The target is a copper-binding protein of the plastocyanin/azurin family from Rhodococcus, or possibly one domain of it.

Target sequence: MRALGATIATGLLVASVLAGTAGPAQARTKVVEINNMAFWPSTARILMGDTVTWEFTDEGVEHNVTATARATSQDNFASETMSEGDFSHTFMRQGTYPYVCTLHPQMGGTVIVR

The site spans several strands and their connecting loops, and the binder is a helical minibinder of 86 residues.

Starting design: QNRFANRRPRRRFVEILRQVARENPEARPRVEAFIRKLSRVLGLPGGFERLRREHPAVMRALQAFDLDDRDYEEDVRELLAALRAL

Co-folded model of the target and the binder:
């Protein structure tokens, strides 16, 4: 009598244990709120691979998020002009990324990517 | 109603200042004095603009500050330096 049934059991039990492993580290999202003619916080500190999401909550007032420094084409982010909704950008390179709302000259912020 | 649009920034600033006071006992009297001023003035029309004109360094430091940051030690130093200059 062959042990064909014996080839079955061991691997399946080990597979069920693997389902309990801790997940990998995940990229994170930092929220910046656009409200009261300002960015909150005005300085966002993130790690490489993280996303910044700007939420437009300044009731009926149009704003945008526009990078002011040129590093590379991949670092040159800009939103549409919006009064609601959100805009996101994922930062893949370390550095300091100043930005403004082009409609309001006193309105700016910075993303610092480490 | 738009005249209440400043409630989120006001709550944010008070939360930051309270945390800084708890973590920095030597600065607590100065920080708490500014909390009282901020609470009083922001209860008045145009209070945010008045504080930004009168205390621009403090208000800039509060706006940049993020309690959810992994490390805000530099933010604390900048805020406390601005408060000392008052």
């Amino acid at each position: 009598m062959r042990a064909l049934g014996a080839t079955i059991a061991t691997g399946l039990l080990v597979a069920s244990v693997l389902a309990g492993t801790a997940g990998p580290a995940q990229a994170r999202t930092k929220v910046v709120e656009i409200n009261n003619m300002a960015f909150w916080p005005s300085t966002a500190r993130i790690l490489m691979g993280d996303t910044v999401t700007w939420e437009f909550t300044d009731e009926g007032v149009e704003h945008n998020v526009t990078a002011t420094a040129r590093a590379t084409s991949q670092d040159n982010f800009a939103s549409e002009t919006m009064s609601e909704g959100d805009f996101s950008h994922t930062f893949m390179r370390q550095g300091t990324y100043p930005y403004v709302c082009t409609l309001h000259p006193q309105m700016g912020g910075t993303v610092i990517v480490r | 109603q738009n005249r209440f649009a400043n409630r989120r920034p006001r709550r944010r600033f008070v939360e930051i200042l309270r945390q800084v006071a708890r973590e920095n006992p030597e600065a607590r009297p100065r920080v708490e004095a500014f909390i009282r001023k901020l609470s009083r003035v922001l209860g008045l029309p145009g209070g945010f603009e008045r504080l930004r004109r009168e205390h621009p360094a403090v208000m800039r430091a509060l706006q940049a500050f993020d309690l959810d940051d992994r490390d805000y030690e530099e933010d604390v130093r900048e805020l406390l330096a601005a408060l000392r200059a008052l």

At the outset, binder P9, R12, F13 and Q63 gather around target W40, while binder Q63 and A64 hydrogen-bond through their backbones to target S42. Salt bridges join the binder to target K30, E33, R45 and D50. All structures and binding outcomes here are computed predictions, with no affinity measurements behind them.

## Round 1

Binder A64 makes its backbone bond to target S42, and loop residue R70 lies against target L47, paired with target D50 but near target R28. Does A64Y + R70L strengthen or weaken the complex?

Prediction: It weakens it greatly, so the starting design stays.

No reliable binding arrangement emerges. Tyrosine may crowd the target loop and leucine cannot form a salt bridge, but their effects cannot be separated.

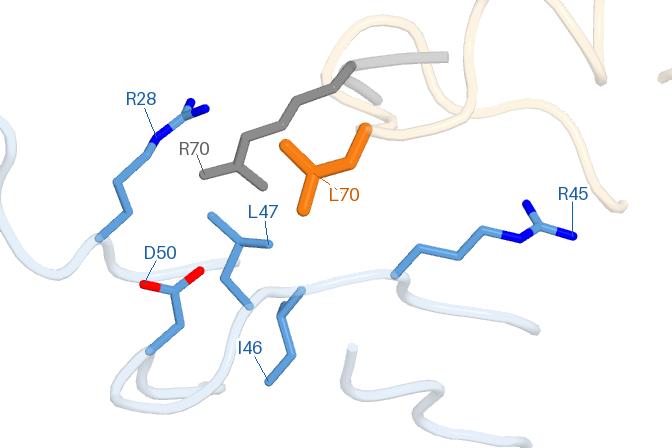
R70L near target R28, L47 and D50, with the old side chain gray, the new one orange and target residues blue. In every panel, a dashed line is a polar contact in that particular model; only those that persist from model to model count as bonds in the text.

## Round 2

Binder E78, in helix 5, has no lasting contact with the target. What is the binding outcome of E78R?

Prediction: No meaningful shift, and the replacement is left behind.

The arginine sits near the likewise positive target R45, and binder R8 gains contact with target T57. Any repulsion seems small or offset.

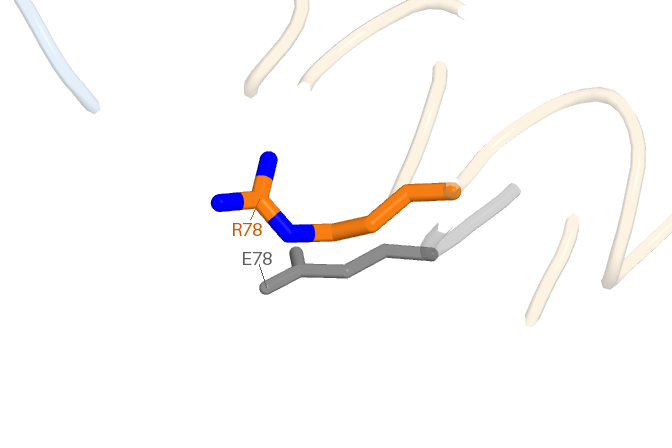
E78R in the binder.

## Round 3

Binder A5, in helix 1, only grazes target N35. Should A5S be avoided?

Prediction: No, it boosts binding, and this becomes the best design so far.

Serine finds no steady partner, although binder D69 gains a salt bridge to target K30 elsewhere. The local contacts do not explain the gain.

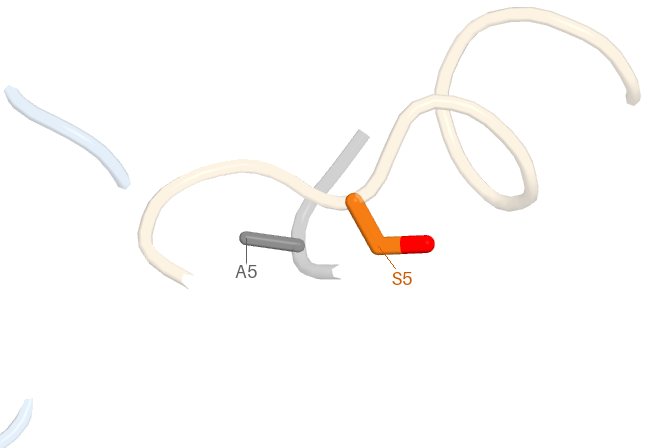
A5S in the binder.

## Round 4

Binder R70 now rests against target R28 and L47 and pairs with target D50, while its loop neighbour Y72 has no steady partner. Is R70P + Y72N a favourable change?

Prediction: No, it is unfavourable relative to the A5S design.

Proline loses the arginine's contacts, and asparagine merely brushes target R45. The binder shifts, and its D69 parts from target K30. Lost contacts or a stiffer loop could be responsible, as could the missing tyrosine.

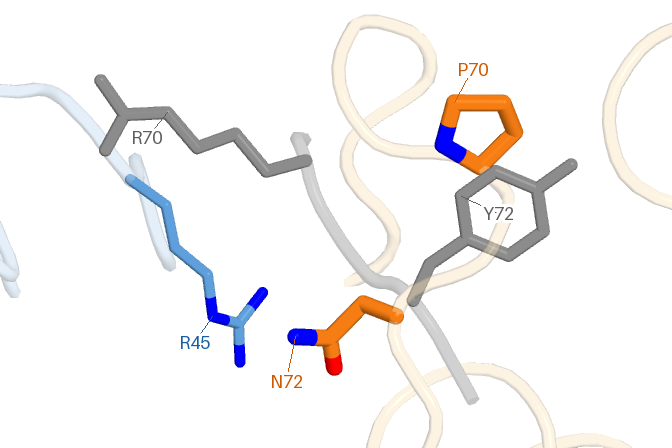
R70P + Y72N near target R45.

## Round 5

Neither binder K37, in helix 2, nor binder Y72 touches the target consistently. Does K37E + Y72N make the complex stronger or weaker?

Prediction: Weaker, so neither is kept.

The new residues also lack partners, yet the binder moves. Its D69 loses target K30, and its R70 lifts off target R28 and L47. This suggests an indirect effect through the binder's shape or charge.

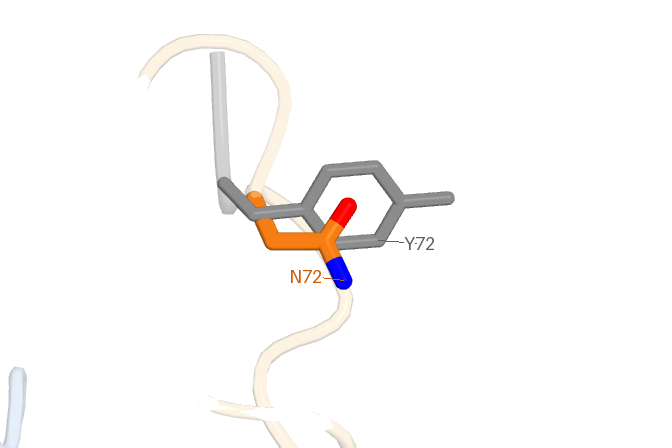
Y72N in the binder.

## Round 6

Binder N2 has no regular target contact, whereas binder R70 meets target R28, L47 and D50. What does N2S + R70P do to binding?

Prediction: It reduces it.

Neither new residue engages the target, the binder shifts, and its D69 again loses target K30. Two setbacks now share the proline, which makes it a suspect, though neither tests it alone.

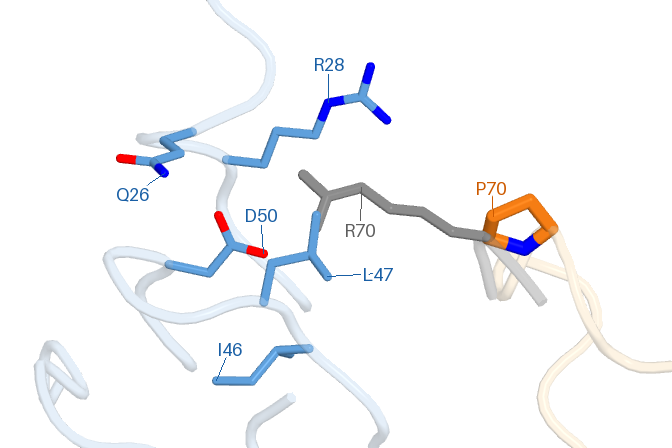
R70P near target R28, L47 and D50.

## Round 7

Binder R12, in helix 1, leans on target W40, and A64, in helix 4, bonds to target S42. Should R12D + A64Y be avoided?

Prediction: Yes, binding drops sharply.

The binder cannot be placed with confidence. Both pairs containing A64Y fare very poorly, hinting that a large ring does not fit there, although a short, charged aspartate may also cover target W40 badly.

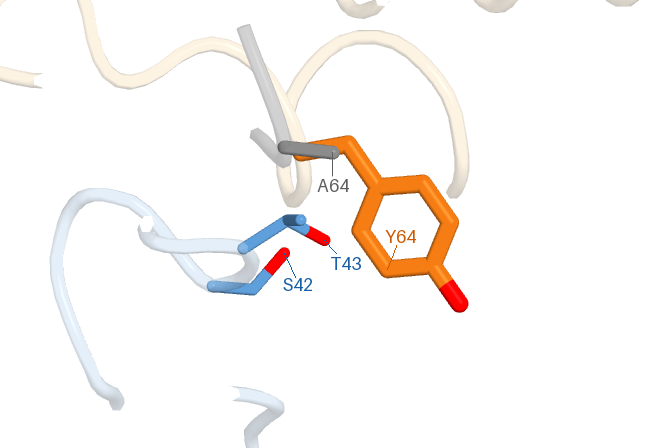
A64Y near target S42 and T43.

## Round 8

Binder R70 touches target L47 and lies near opposite charges, attracted to target D50 and repelled by target R28. Would reversing its charge with R70E be favourable?

Prediction: No, it is unfavourable for binding.

Glutamate does pair with target R28, but the contacts with target L47 and D50 go, as does the bridge from binder D69 to target K30. One new salt bridge apparently fails to repay those losses in this design.

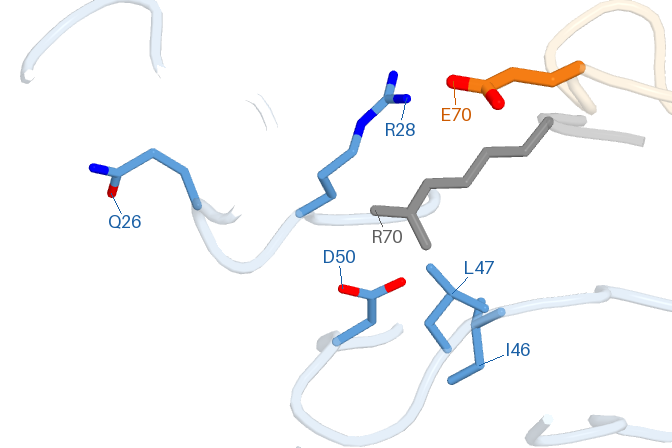
R70E near target R28, L47 and D50.

## Round 9

Binder D66, in the loop after helix 4, pairs with target K30 and sits against target P41. Does D66W strengthen or weaken the complex?

Prediction: It weakens it severely.

No dependable bound structure is found. Tryptophan removes the negative charge facing the lysine and adds considerable bulk, and either could be costly.

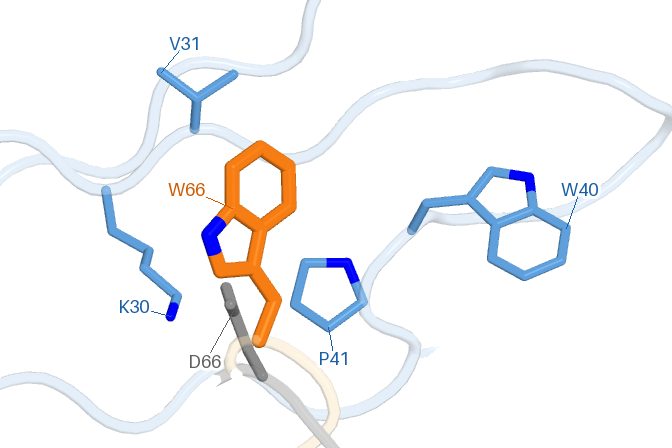
D66W near target K30, W40 and P41.

## Round 10

Binder D69 forms a salt bridge with target K30, and binder R70 contacts target R28, L47 and D50. What is the binding outcome of D69L + R70K?

Prediction: A large reduction.

The binder's position becomes uncertain. Lysine preserves a charge while leucine erases one, so D69L is the likelier cause on chemical grounds, though it is not tested alone.

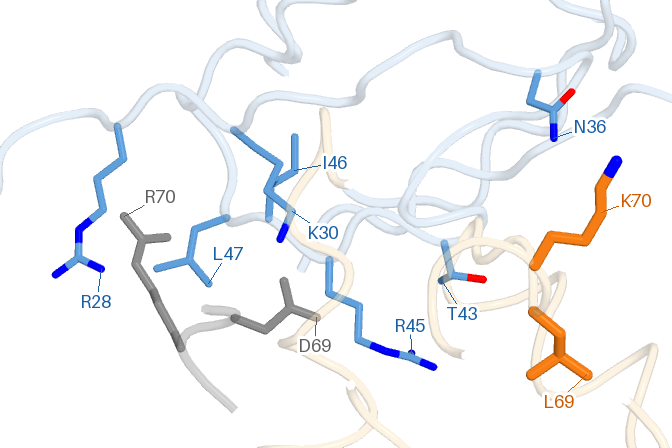
D69L + R70K near target R28, K30, R45 and L47.

## Round 11

Binder Q63, in helix 4, hydrogen-bonds to the backbone of target F39 and S42 and nestles against target W40 and S42. Should Q63N be avoided?

Prediction: Yes, binding drops.

There is no trustworthy structure to inspect. Asparagine has the same amide on a side chain one carbon shorter, so reach probably matters here.

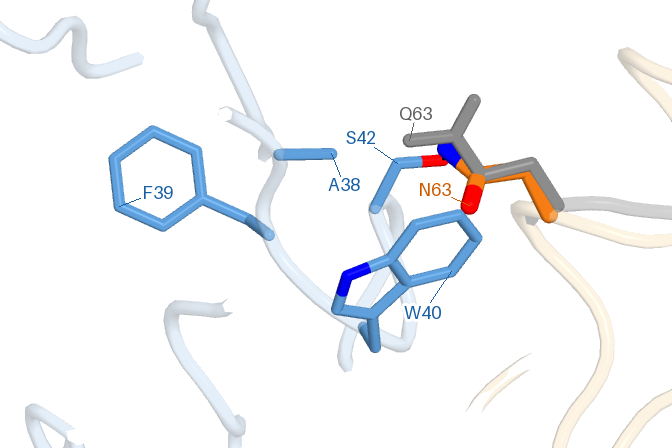
Q63N near target F39, W40 and S42.

## Round 12

Binder D66 still pairs with target K30 and touches target P41. Is D66M a favourable change?

Prediction: No, it is strongly unfavourable.

Again no convincing complex forms. Methionine is slimmer and more flexible than tryptophan, which suggests that the trouble goes beyond a bulky ring to the loss of the aspartate itself.

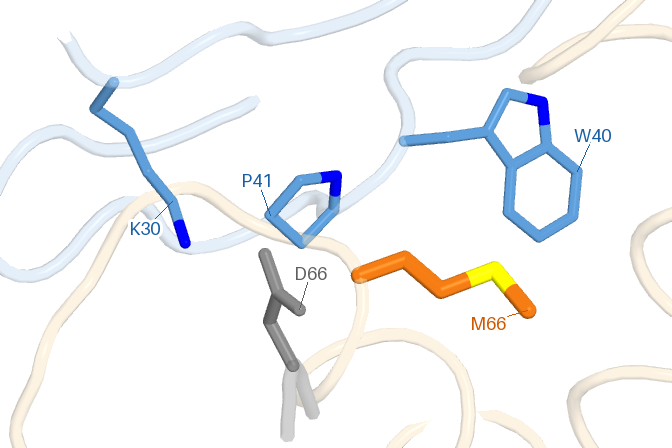
D66M near target K30, W40 and P41.

## Round 13

Binder F4, in helix 1, makes only glancing contact with target N36. Does F4A strengthen or weaken the complex?

Prediction: It does neither, and the A5S design remains the best so far.

Alanine has no steady contact. The ring appears to contribute little at the edge of the interface.

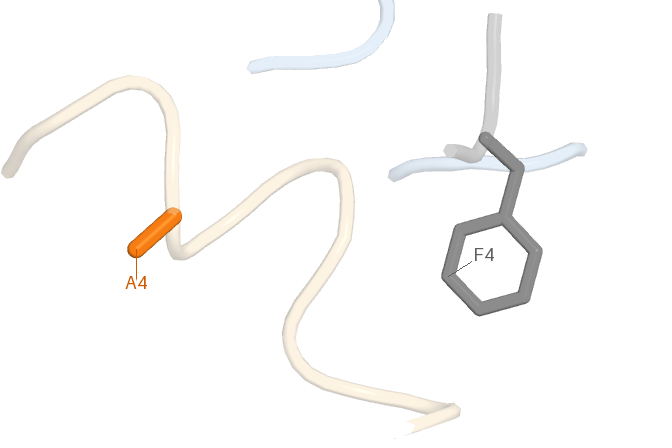
F4A in the binder.

## Round 14

In the best design so far, binder E74 in helix 5 forms a salt bridge with target R45. How does binding respond to E74Y?

Prediction: With a reduction.

The variant has no well-defined placement on the target. Tyrosine cannot supply the negative charge that complements the arginine, which plausibly accounts for the loss.

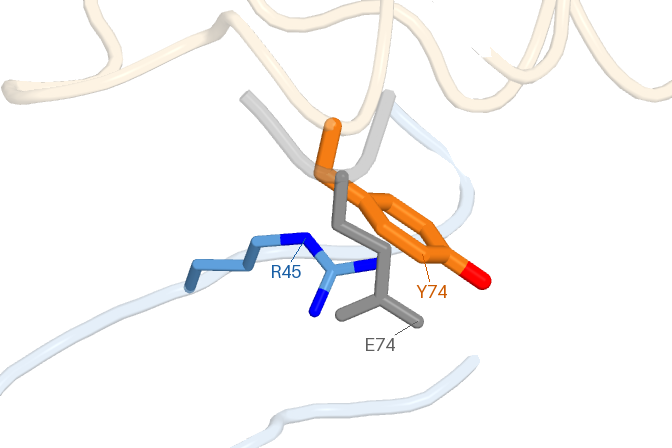
E74Y near target R45.

## Round 15

Binder F13, in helix 1, presses against target W40, while binder R70 meets target R28, L47 and D50. Should F13V + R70H be avoided?

Prediction: No, it boosts binding greatly, and both replacements join A5S in the best design so far.

Valine still touches target W40, histidine has no steady partner, and the binder settles into a new position. Binder R8, P9 and F48 gain contacts with target T57, N35 and N36, respectively. In exchange, binder Q63 loses its bond to target F39 and its packing against target S42, and binder D69 leaves target K30.

The smaller valine may let the helices seat better around the tryptophan, and histidine may ease repulsion from target R28. Neither replacement can be credited alone.

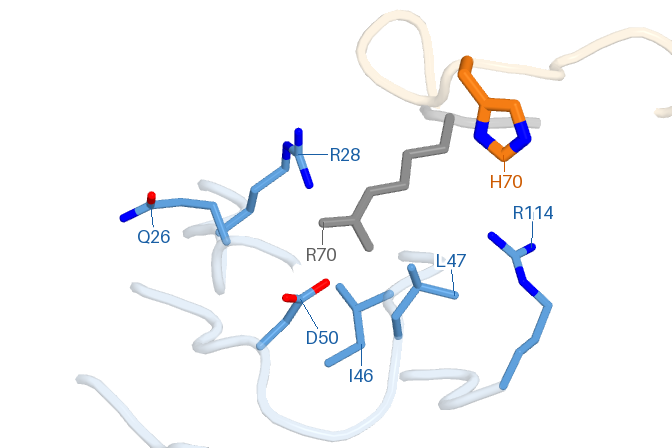
R70H near target R28, L47, D50 and R114.

## Round 16

Binder D66 now lies against target K30 and P41, pairs with that lysine and hydrogen-bonds to the backbone of target R45. Is D66E favourable for binding?

Prediction: No, it is highly unfavourable.

No reliable arrangement survives, even though the charge is unchanged. Glutamate's extra carbon probably misplaces the carboxylate. Together with tryptophan and methionine, it points to a need for aspartate's short reach.

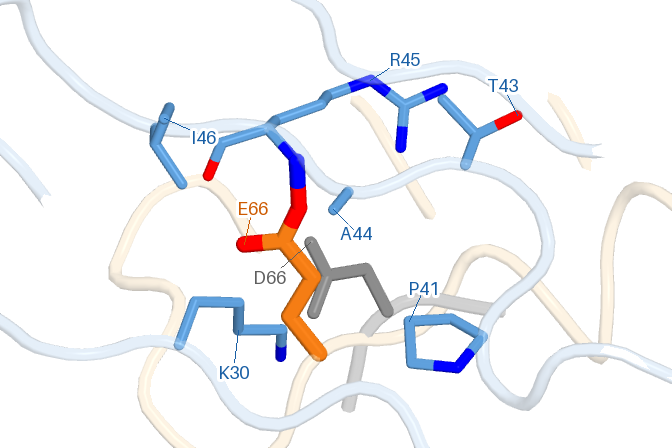
D66E near target K30, P41 and R45.

## Round 17

Binder loop residues F65 and Y72 lightly brush target P41 and R45, respectively. Does F65W + Y72H strengthen or weaken the complex?

Prediction: It weakens it greatly, and neither is kept.

Tryptophan still only brushes target P41, and histidine has no lasting contact. Binder N6 gains a hydrogen bond to target N36, and binder D68 a salt bridge to target K30. However, binder P9 leaves target N35, and target R45 loses its backbone bond to binder D66 and its packing with binder D69. The original rings may help shape the loop, but their roles are not separated.

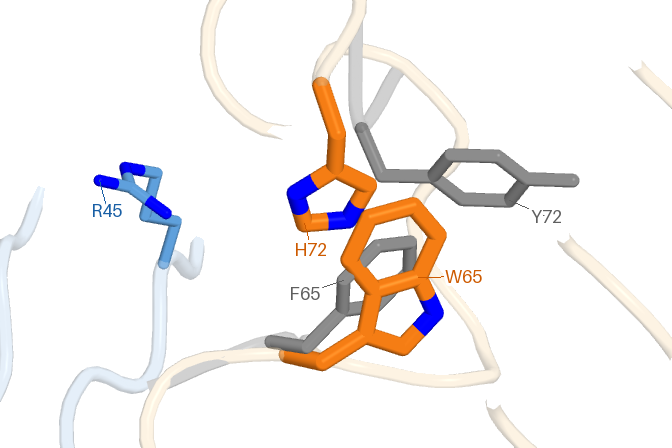
F65W + Y72H near target R45.

## What this target wants

The best design overall carries A5S + F13V + R70H and is predicted to bind far better than the start, with a confidently modelled interface.

Final design: QNRFSNRRPRRRVVEILRQVARENPEARPRVEAFIRKLSRVLGLPGGFERLRREHPAVMRALQAFDLDDHDYEEDVRELLAALRAL

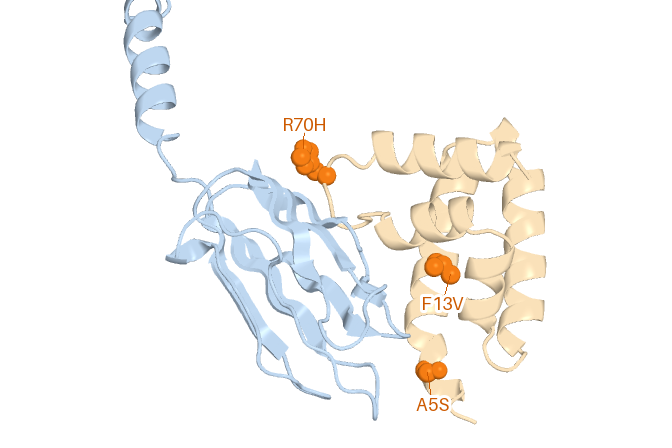
The final complex, with the target pale blue, the binder pale orange and the side chains changed by A5S + F13V + R70H as orange spheres.

The predictions favour surrounding target W40 with nonpolar surfaces and long side chains, supplied by binder P9, R12, V13, F48 and Q63. Polar contacts border this cluster: binder S5 and R52 hydrogen-bond to target N36, binder R8 pairs with target E33, and the backbones of binder Q63 and A64 hold target S42.

They also favour acidic residues facing target K30 and R45. The clearest case is aspartate at binder position 66, supported by D69 and D75 and, at least before round 15, E74. Binder position 70 needs no steady contact when histidine there accompanies V13.

The predictions argue against replacing binder D66, even with glutamate, shortening Q63, or introducing E74Y or R70E. Less certainly, since they appear only in pairs, they disfavour bulkier residues at binder positions 64 and 65, leucine at 69, proline at 70 and the loss of Y72.